# A nanobody against a dinitrogenase iron-molybdenum cofactor biosynthesis domain

The surface covered by this nanobody combines an exposed loop, a β-strand and a helix near the target's C-terminus. The target is a dinitrogenase iron-molybdenum cofactor biosynthesis domain-containing protein from Bacteroidia. All structures here are predicted, and each outcome comes from scoring the modelled interface, not from measurement.

Target sequence: MKVAIPSDDRVTITQRTGQSKGFMVYEVENNSVIYAEYRVNTQKEHDETEEHSHAQIIELLNDVDILLVAAIGKYMKKDIEQSNLKFQLVQGEKSLTQIIDNFIKSH

Starting nanobody: EVQLVESGGGLVQPGGSLRLSCAASGGTFSDAVMGWFRQAPGKEREFVAAINVALGTTAYADSVKGRFTISADNSKNTAYLQMNSLKPEDTAVYYCAKLDLRRGYDWGQGTLVTVSS

This is the structural model for those sequences.
């Protein structure tokens, strides 16, 4: 299972998913992280219909099973729901390390 | 091969301080995310703190904010956890963890911290 978390610094979750500099992608197997990588979000800041930003993120995460987010706008939620990508809100946690550890414990 | 060796655990009175060290060998330290976890008897492992070594950005569990400080010394390939104002509920085995890009987590053996009068 591949799990993504938006982050600018690989330590803290980005609050606005569509504006994240990138995504940590974790491969989770048998209650552990067996592989991790950071995927850079190369969207241009000043050339944004919101739809272009969402489409680029969904393509960047095309092999990811679930995206863990601090918040999600209604338009991004709609676009994800029309794709194979799932999402889940995380409550209160700001640390990627805490978020992924909590995810592993519950799955 | 990555190896992580924790040290600095021990017995301390409530209100006291300890500094834990995690010496890393193998892999690359300078772009790692270093973390500390703890596990008390009969409880699940819990996150304590993390640092991006290159950027210096940190994150903490709410239960330790303001009392614990994570740091890293790239010249010594070592992460630290300064623990102040210790409470009996901080009693646990503390584990160091390292995340390199294109690897999973590597774990240390743990060091015991006991906070008791």
């Amino acid at each position: 299972m591949k799990v993504a978390i938006p982050s600018d610094d690989r330590v803290t979750i980005t609050q606005r998913t569509g504006q994240s500099k990138g995504f940590m992608v974790y491969e989770v197997e048998n209650n552990s992280v067996i592989y991790a990588e950071y995927r850079v979000n190369t969207q241009k800041e000043h050339d944004e219909t919101e739809e272009h930003s969402h489409a680029q993120i969904i393509e960047l995460l095309n092999d990811v099973d679930i995206l863990l987010v601090a918040a999600i706008g209604k338009y991004m939620k709609k676009d994800i729901e029309q794709s194979n990508l799932k999402f889940q809100l995380v409550q209160g946690e700001k640390s990627l390390t805490q978020i992924i550890d909590n995810f592993i414990k519950s799955h | 091969e990555v190896q992580l060796v924790e040290s600095g655990g021990g017995l301390v009175q409530p209100g006291g301080s300890l500094r834990l060290s995690c010496a890393a060998s193998g892999g690359t330290f300078s772009d790692a995310v270093m973390g500390w976890f703890r596990q008390a008897p009969g409880k699940e492992r819990e996150f304590v703190a993390a640092i991006n070594v290159a950027l210096g950005t940190t994150a903490y569990a709410d239960s330790v904010k303001g009392r614990f400080t994570i740091s890293a010394d790239n010249s010594k390939n070592t992460a630290y956890l300064q623990m102040n104002s210790l409470k009996p509920e901080d009693t646990a085995v503390y584990y160091c963890a390292k995340l390199d890009l294109r690897r999973g987590y590597d774990w240390g053996q743990g060091t015991l911290v006991t906070v008791s009068s």

Numbering runs sequentially along each chain, without an antibody numbering scheme. At the outset, the binder's CDR1 and CDR2 meet the target loop around D9 and R10, and CDR3 lies along the target strand from V33 to E37. Framework residues F37, R45 and F47 face the target helix. Each round mutates the reference, meaning the best design so far, and is compared with it.

## 1. Positions 102 and 103

CDR3 changes from R to E at position 102 and from R to Y at position 103, and predicted binding is reduced. Both positions keep their backbone hydrogen bonds with target A36. E102 still rests against target Y35 but lacks the arginine's hydrogen bond to it. The new acid may be unwelcome near target E37, although the two mutations cannot be judged separately.

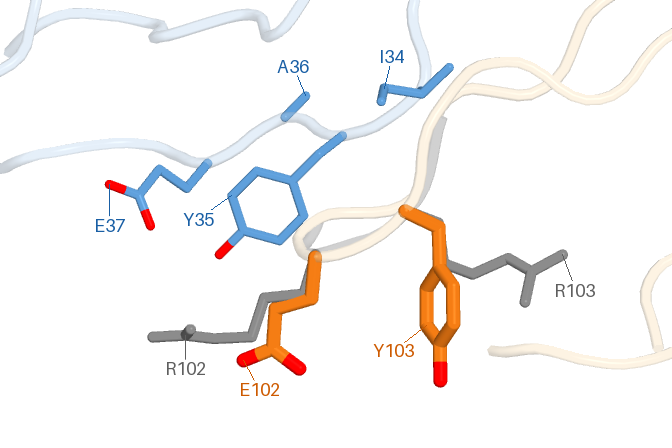
R to E at position 102 and R to Y at position 103 beside target I34, Y35, A36 and E37, with old side chains gray, new ones orange and target residues blue. Throughout, dashed lines are the polar contacts of just the one model drawn; the discussion ignores those that don't recur across predictions.

## 2. Position 59

With A to D at position 59 in CDR2, the design is inferior by the score. Alanine simply touches target S95, whereas aspartate also reaches target T12 and hydrogen-bonds to the S95 backbone. Meanwhile, binder V33 loses contact with target V11. The cost of partly shielding a charge from water may outweigh the added bond.

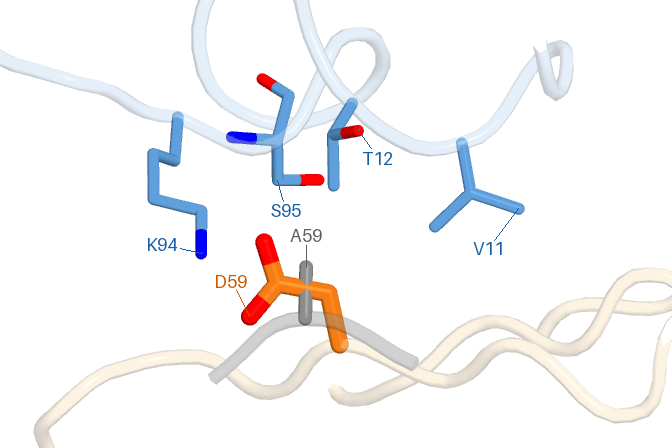
A to D at position 59, with target V11, T12, K94 and S95.

## 3. Position 33

V to M at position 33 in CDR1 is predicted to destabilize the complex. Methionine touches target R10 and V11 just as valine does, and binder N52 gains a contact with V11. These contacts do not explain the decline.

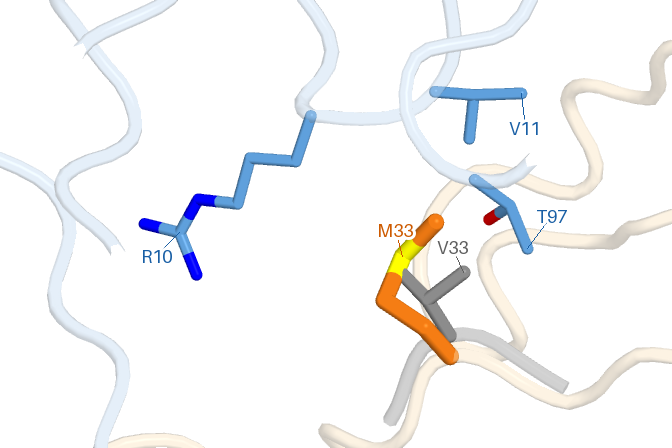
V to M at position 33, with target R10, V11 and T97.

## 4. Positions 33, 59 and 101

This round combines V to Q at position 33, A to M at position 59 and L to M at position 101. Predicted binding is much weaker, and the model cannot place the nanobody reliably. In the reference, these residues lie against target R10 and V11, S95, and R10 and E37, respectively. Longer, more flexible side chains may disturb that fit, but none can be singled out.

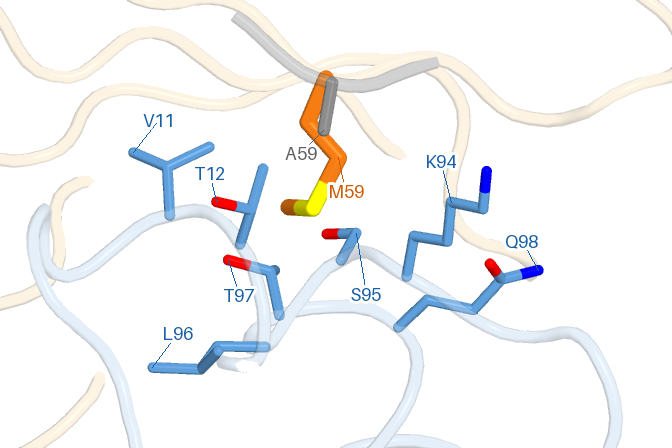
A to M at position 59, with the variant laid onto the reference pose near target V11, T12 and K94 through Q98.

## 5. Positions 50 and 58

CDR2 takes A to M at position 50 and T to I at position 58, and the variant is inferior by the score. Methionine, like alanine, only grazes target V11 and T97. Isoleucine keeps the threonine's faint contact with V11 but not with T12, and binder R102 stops packing against target Y35. The extra hydrophobic bulk finds no substantial partner.

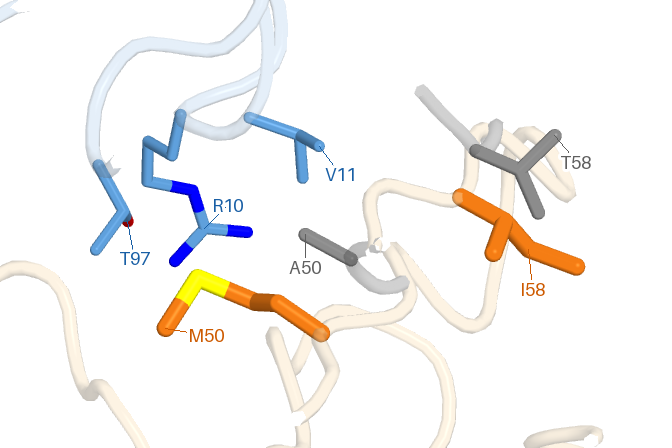
A to M at position 50 and T to I at position 58, with target R10, V11 and T97.

## 6. Positions 59 and 103

A to N at position 59, together with R to V at position 103, greatly reduces predicted binding. No trustworthy pose emerges, so the fate of the old contacts with target S95 and A36 is unknown. Every replacement of the small A59 has accompanied a decline, suggesting limited room, though valine may also contribute here.

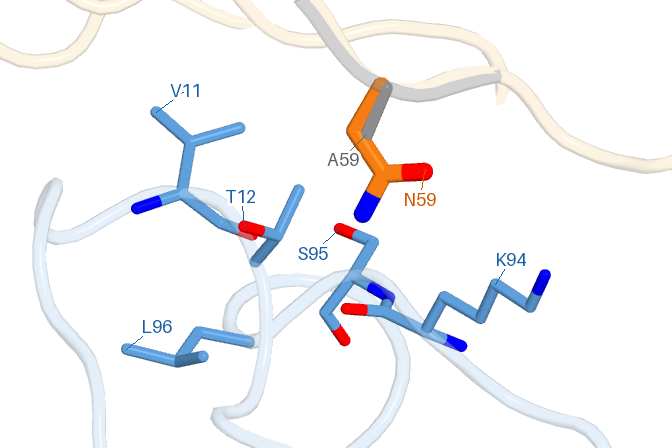
A to N at position 59, with the variant superimposed on the reference pose near target V11, T12, K94, S95 and L96.

## 7. Positions 52, 102 and 105

The mutations are N to D at position 52, R to G at position 102 and Y to W at position 105. Predicted binding is improved, and this design becomes the reference.

In CDR2, D52 trades the asparagine's hydrogen bond to the target D9 backbone for a salt bridge with target R10. In CDR3, G102 gives up the contacts with target Y35 but retains backbone pairing with A36. Where tyrosine touches only target V33, the larger W105 also lies against I100, D101 and I104 of the helix and forms a backbone hydrogen bond with V33. Charge pairing and wider hydrophobic coverage are both plausible gains, but this round cannot divide the credit.

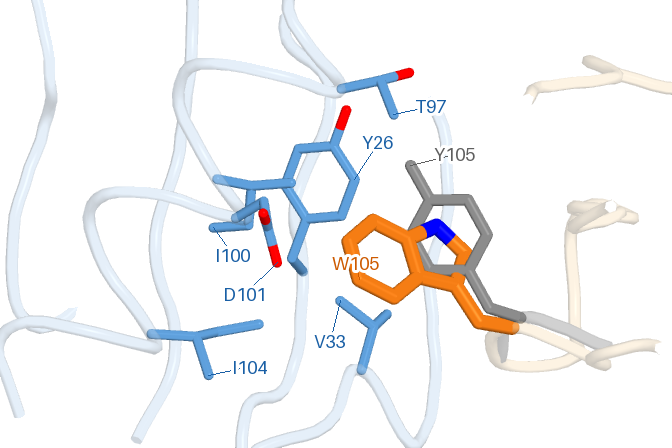
Y to W at position 105, with target Y26, V33, T97, I100, D101 and I104.

## 8. Positions 100 and 101

In CDR3, D to E at position 100 and L to F at position 101 give a design that is superior by the score, and both are carried forward. Neither acid at position 100 contacts the target consistently. Phenylalanine keeps the leucine's current contacts with target M24 and E37 and adds R10, as suits an aromatic ring beside methionine and arginine.

Binder D52 and L55 now also pack against R10, and T57 hydrogen-bonds to the target D9 backbone, while binder D31 loses its bond to R10. F101 is the likelier contributor, though it is not tested alone.

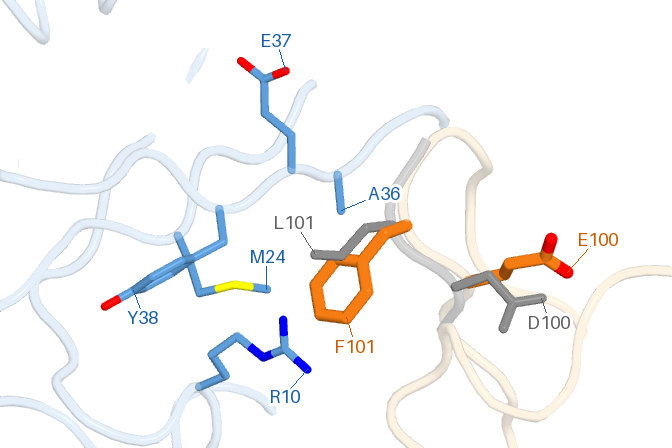
L to F at position 101 and D to E at position 100, with target R10, M24, A36, E37 and Y38.

## 9. Positions 52 and 55

D to E at position 52 and L to M at position 55 are predicted to destabilize the complex severely. Glutamate preserves the charge but touches target V11 instead of forming the salt bridge with R10. Methionine fails to maintain the leucine's contacts with target D9 and R10, and binder T57 loses its hydrogen bond. This loop appears to demand the right side-chain shape as well as the right chemistry.

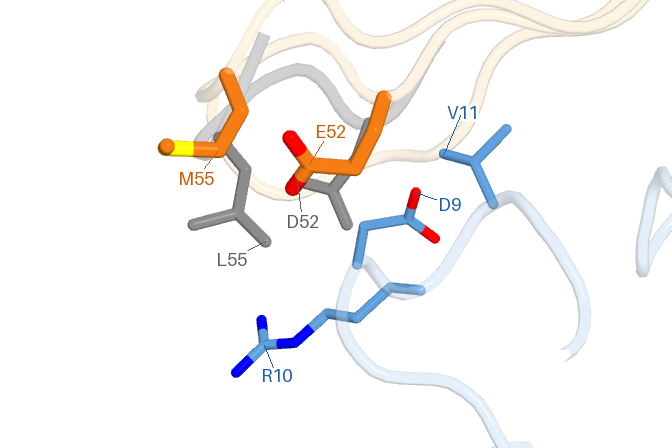
D to E at position 52 and L to M at position 55, with target D9, R10 and V11.

## 10. Position 55

After L to Y at position 55, predicted binding is weaker. Tyrosine keeps contact with target R10 but not D9. Binder D52 shifts its packing from R10 to target V11, and T57 loses its bond to the D9 backbone. A new salt bridge from binder D31 to R10 does not compensate, suggesting that leucine seats CDR2 better.

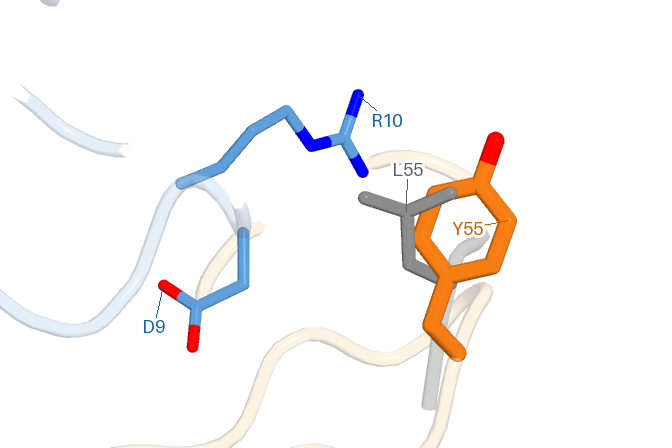
L to Y at position 55, with target D9 and R10.

## 11. Positions 58 and 104

Pairing T to E at position 58 with G to V at position 104 gives a far inferior score and leaves the pose uncertain. In the reference, T58 only brushes target V11 and T12, while G104 in CDR3 makes a backbone hydrogen bond with target I34. A branched side chain could hinder that close approach, though the glutamate's effect is unresolved.

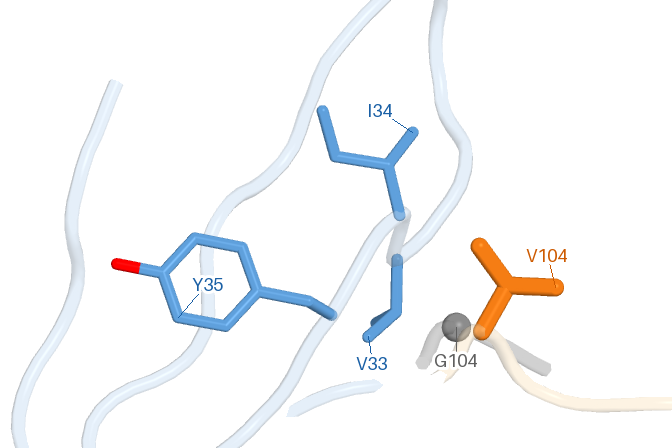
G to V at position 104, with target V33, I34 and Y35.

## 12. Positions 55 and 104

With L to V at position 55 and G to A at position 104, predicted binding is sharply reduced. Alanine preserves the backbone bond with target I34 and adds side-chain contact. The shorter V55 loses its hold on target D9 and R10, while binder D52 stops packing on R10 and T57 loses its hydrogen bond. The visible damage lies in CDR2, but a cost from alanine cannot be excluded.

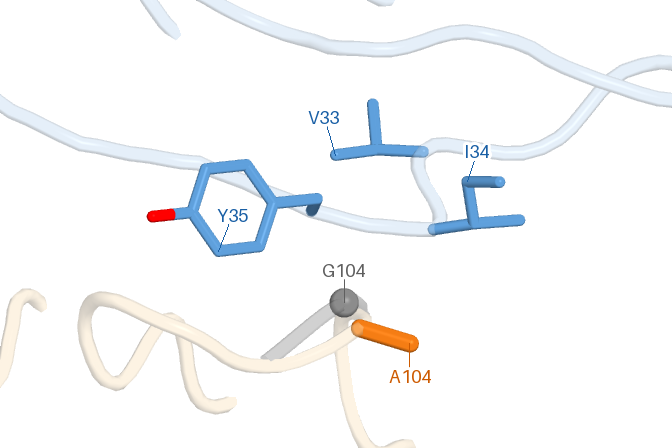
G to A at position 104, with target V33, I34 and Y35.

## 13. Positions 57 and 101

T to Y at position 57 and F to S at position 101 make predicted binding much weaker. Tyrosine still touches target D9 but lacks the threonine's hydrogen bond to its backbone. Serine only skims target A36, E37 and Y38, where phenylalanine packs against R10, M24 and E37. Binder L55 also loses R10. Both the missing bond and the vacated space probably matter.

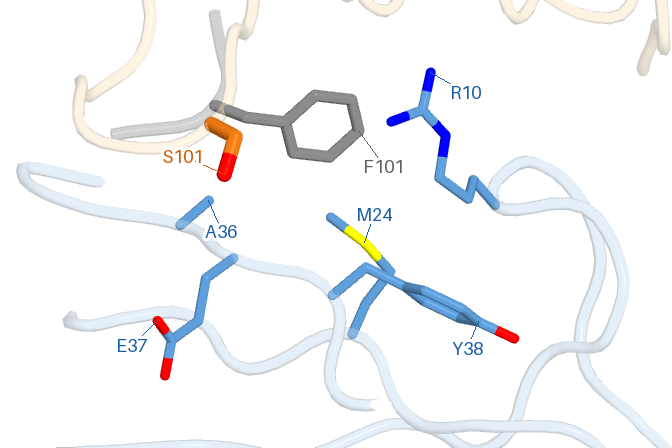
F to S at position 101, with target R10, M24, A36, E37 and Y38.

## 14. Position 54

A to E at position 54 in CDR2 is predicted to stabilize the complex, and the variant becomes the reference. Alanine scarcely reaches target R10, whereas glutamate forms a salt bridge with it alongside that of binder D52. Arginine's broad guanidinium group can engage neighbouring carboxylates, and this lone mutation supports charge pairing as the source of the gain.

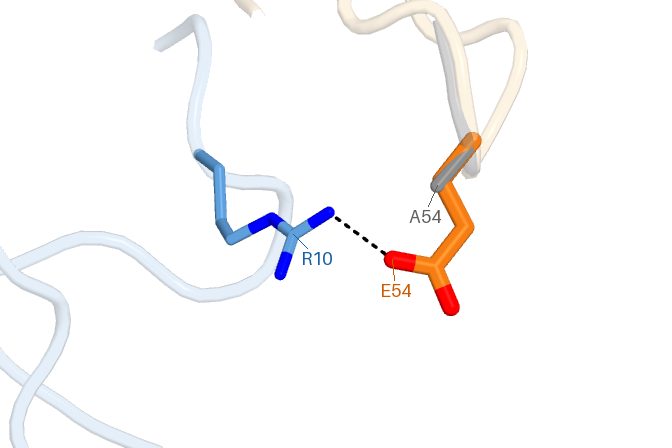
A to E at position 54, with target R10.

## 15. Positions 54 and 104

The variant with E to I at position 54 and G to K at position 104 is far inferior by the score. Isoleucine cannot form the salt bridge and only grazes target R10. Lysine touches target I34 but loses the backbone bond that glycine makes there. Binder D52, L55 and T57 also lose contacts with the target loop, despite a new salt bridge from D31 to R10. Loop and strand recognition both appear to suffer.

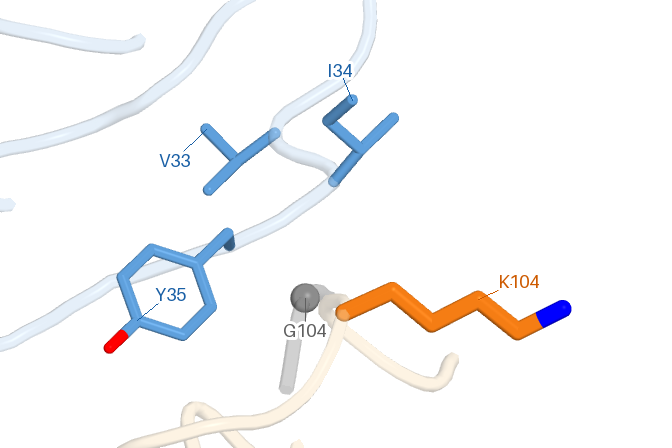
G to K at position 104, with target V33, I34 and Y35.

## 16. Positions 52 and 55

Combining D to E at position 52 with L to K at position 55 greatly reduces predicted binding. E52 again leaves target R10 for V11, and lysine keeps none of the leucine's steady contacts. The salt bridge from binder E54 and the hydrogen bond from T57 also disappear. Repulsion between K55 and R10 is possible, but the similar result in round 9 points to poor fit even without it.

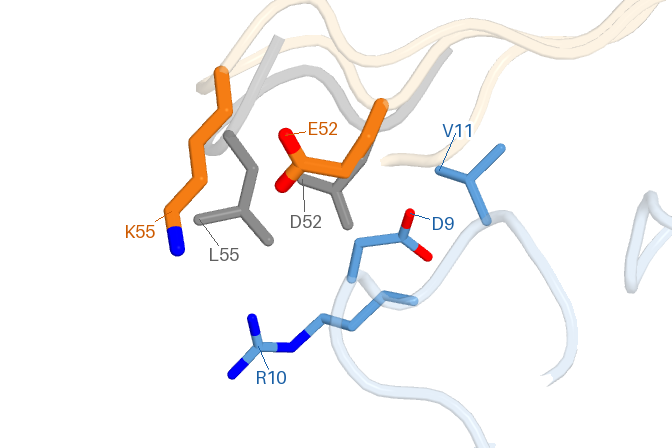
D to E at position 52 and L to K at position 55, with target D9, R10 and V11.

## 17. Position 52

Reverting D to N at position 52 is predicted to destabilize the complex strongly. Asparagine hydrogen-bonds to target R10 and the D9 backbone but cannot form the aspartate's salt bridge. Binder L55 loses R10 and T57 loses its bond to D9, and packing gained elsewhere does not compensate. Because the two side chains are similar in size, this isolated mutation argues that the charge matters.

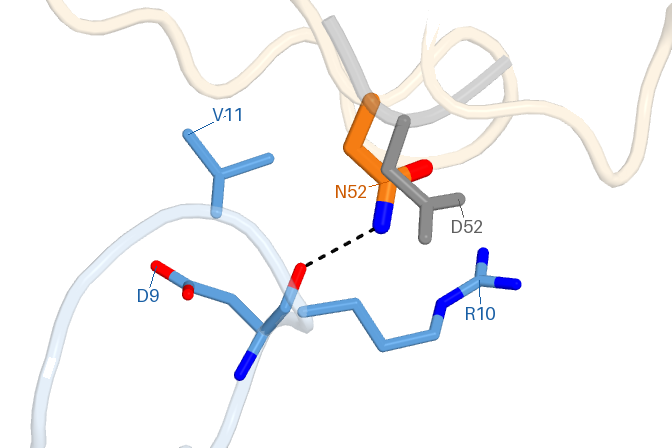
D to N at position 52, with target D9, R10 and V11.

## 18. Position 103

R to M at position 103 leaves predicted binding essentially unchanged, so the reference stands. Both residues hydrogen-bond to target A36 through the backbone, which suggests that the arginine's charge contributes little.

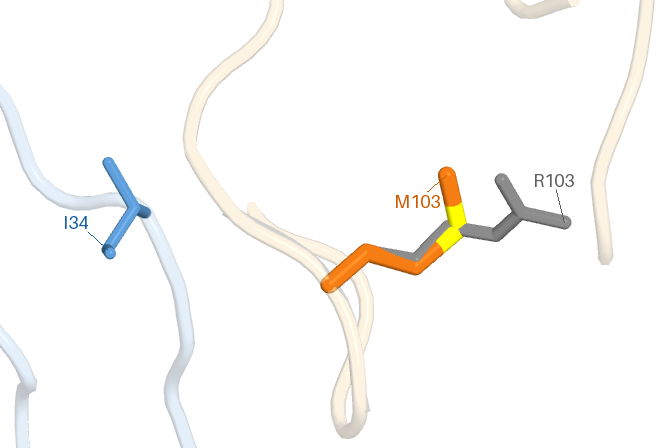
R to M at position 103, with target I34.

## 19. Positions 57 and 103

With T to S at position 57 and R to K at position 103, the score is about level and neither mutation is kept. Serine retains a hydroxyl group, the hydrogen bond and the packing at target D9, and also touches V11. Lysine maintains the backbone pairing with target A36. These conservative changes appear to preserve what each position supplies.

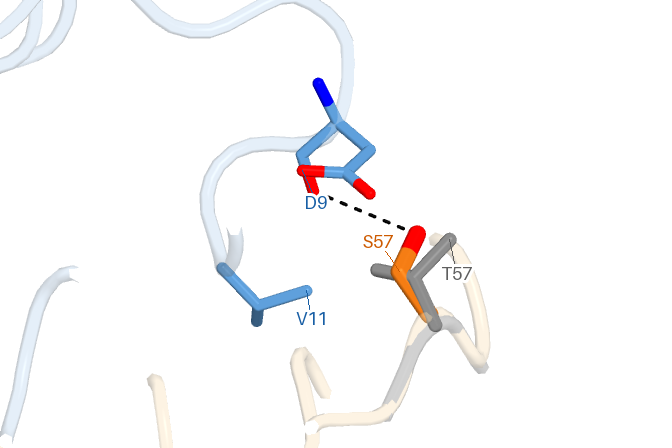
T to S at position 57, with target D9 and V11.

## The resulting design

The best design is that of round 14, carrying D52, E54, E100, F101, G102 and W105 as its mutations. It is far superior to the starting nanobody by the score, and its interface is predicted with confidence.

Final nanobody: EVQLVESGGGLVQPGGSLRLSCAASGGTFSDAVMGWFRQAPGKEREFVAAIDVELGTTAYADSVKGRFTISADNSKNTAYLQMNSLKPEDTAVYYCAKLEFGRGWDWGQGTLVTVSS

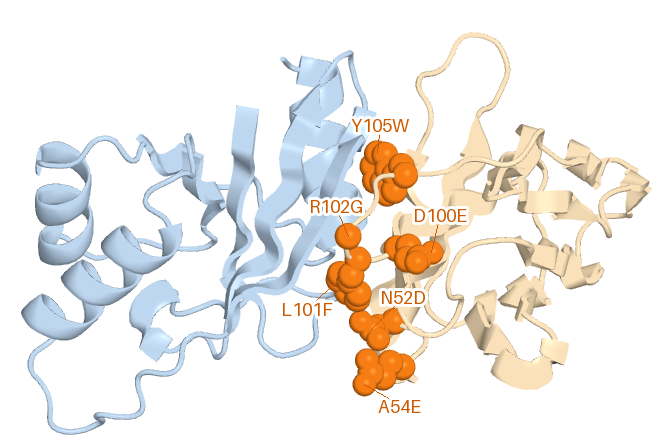
The whole final complex, with the target pale blue, the binder pale orange and side chains that differ from the start as orange spheres.

## What the target wants from a binder

At the target loop, the predictions favor acids around R10: a short aspartate at binder position 52 and a glutamate at 54. Leucine at 55 packs against target D9 and R10, and a small hydroxyl-bearing residue at 57 suits the D9 backbone.

Along the target strand, the favored design pairs the backbone of binder positions 102 to 105 with A36, I34 and V33, using glycine at 102 and 104. Position 103 accepts arginine, methionine or lysine. Aromatic F101 covers target R10, M24 and E37, while W105 spans strand and helix, although neither is tested alone. Binder L99 packs against target Y26 and A36.

At the target helix, binder F37 and F47 supply packing around T97, and E44 and R45 form salt bridges with target K105 and D101, respectively. These framework positions are not varied.

The predictions argue against lengthening or neutralizing binder D52, replacing L55, or enlarging V33 or A59. More tentatively, since the evidence comes from combined mutations, they also disfavor shrinking F101 or adding a side chain at position 104.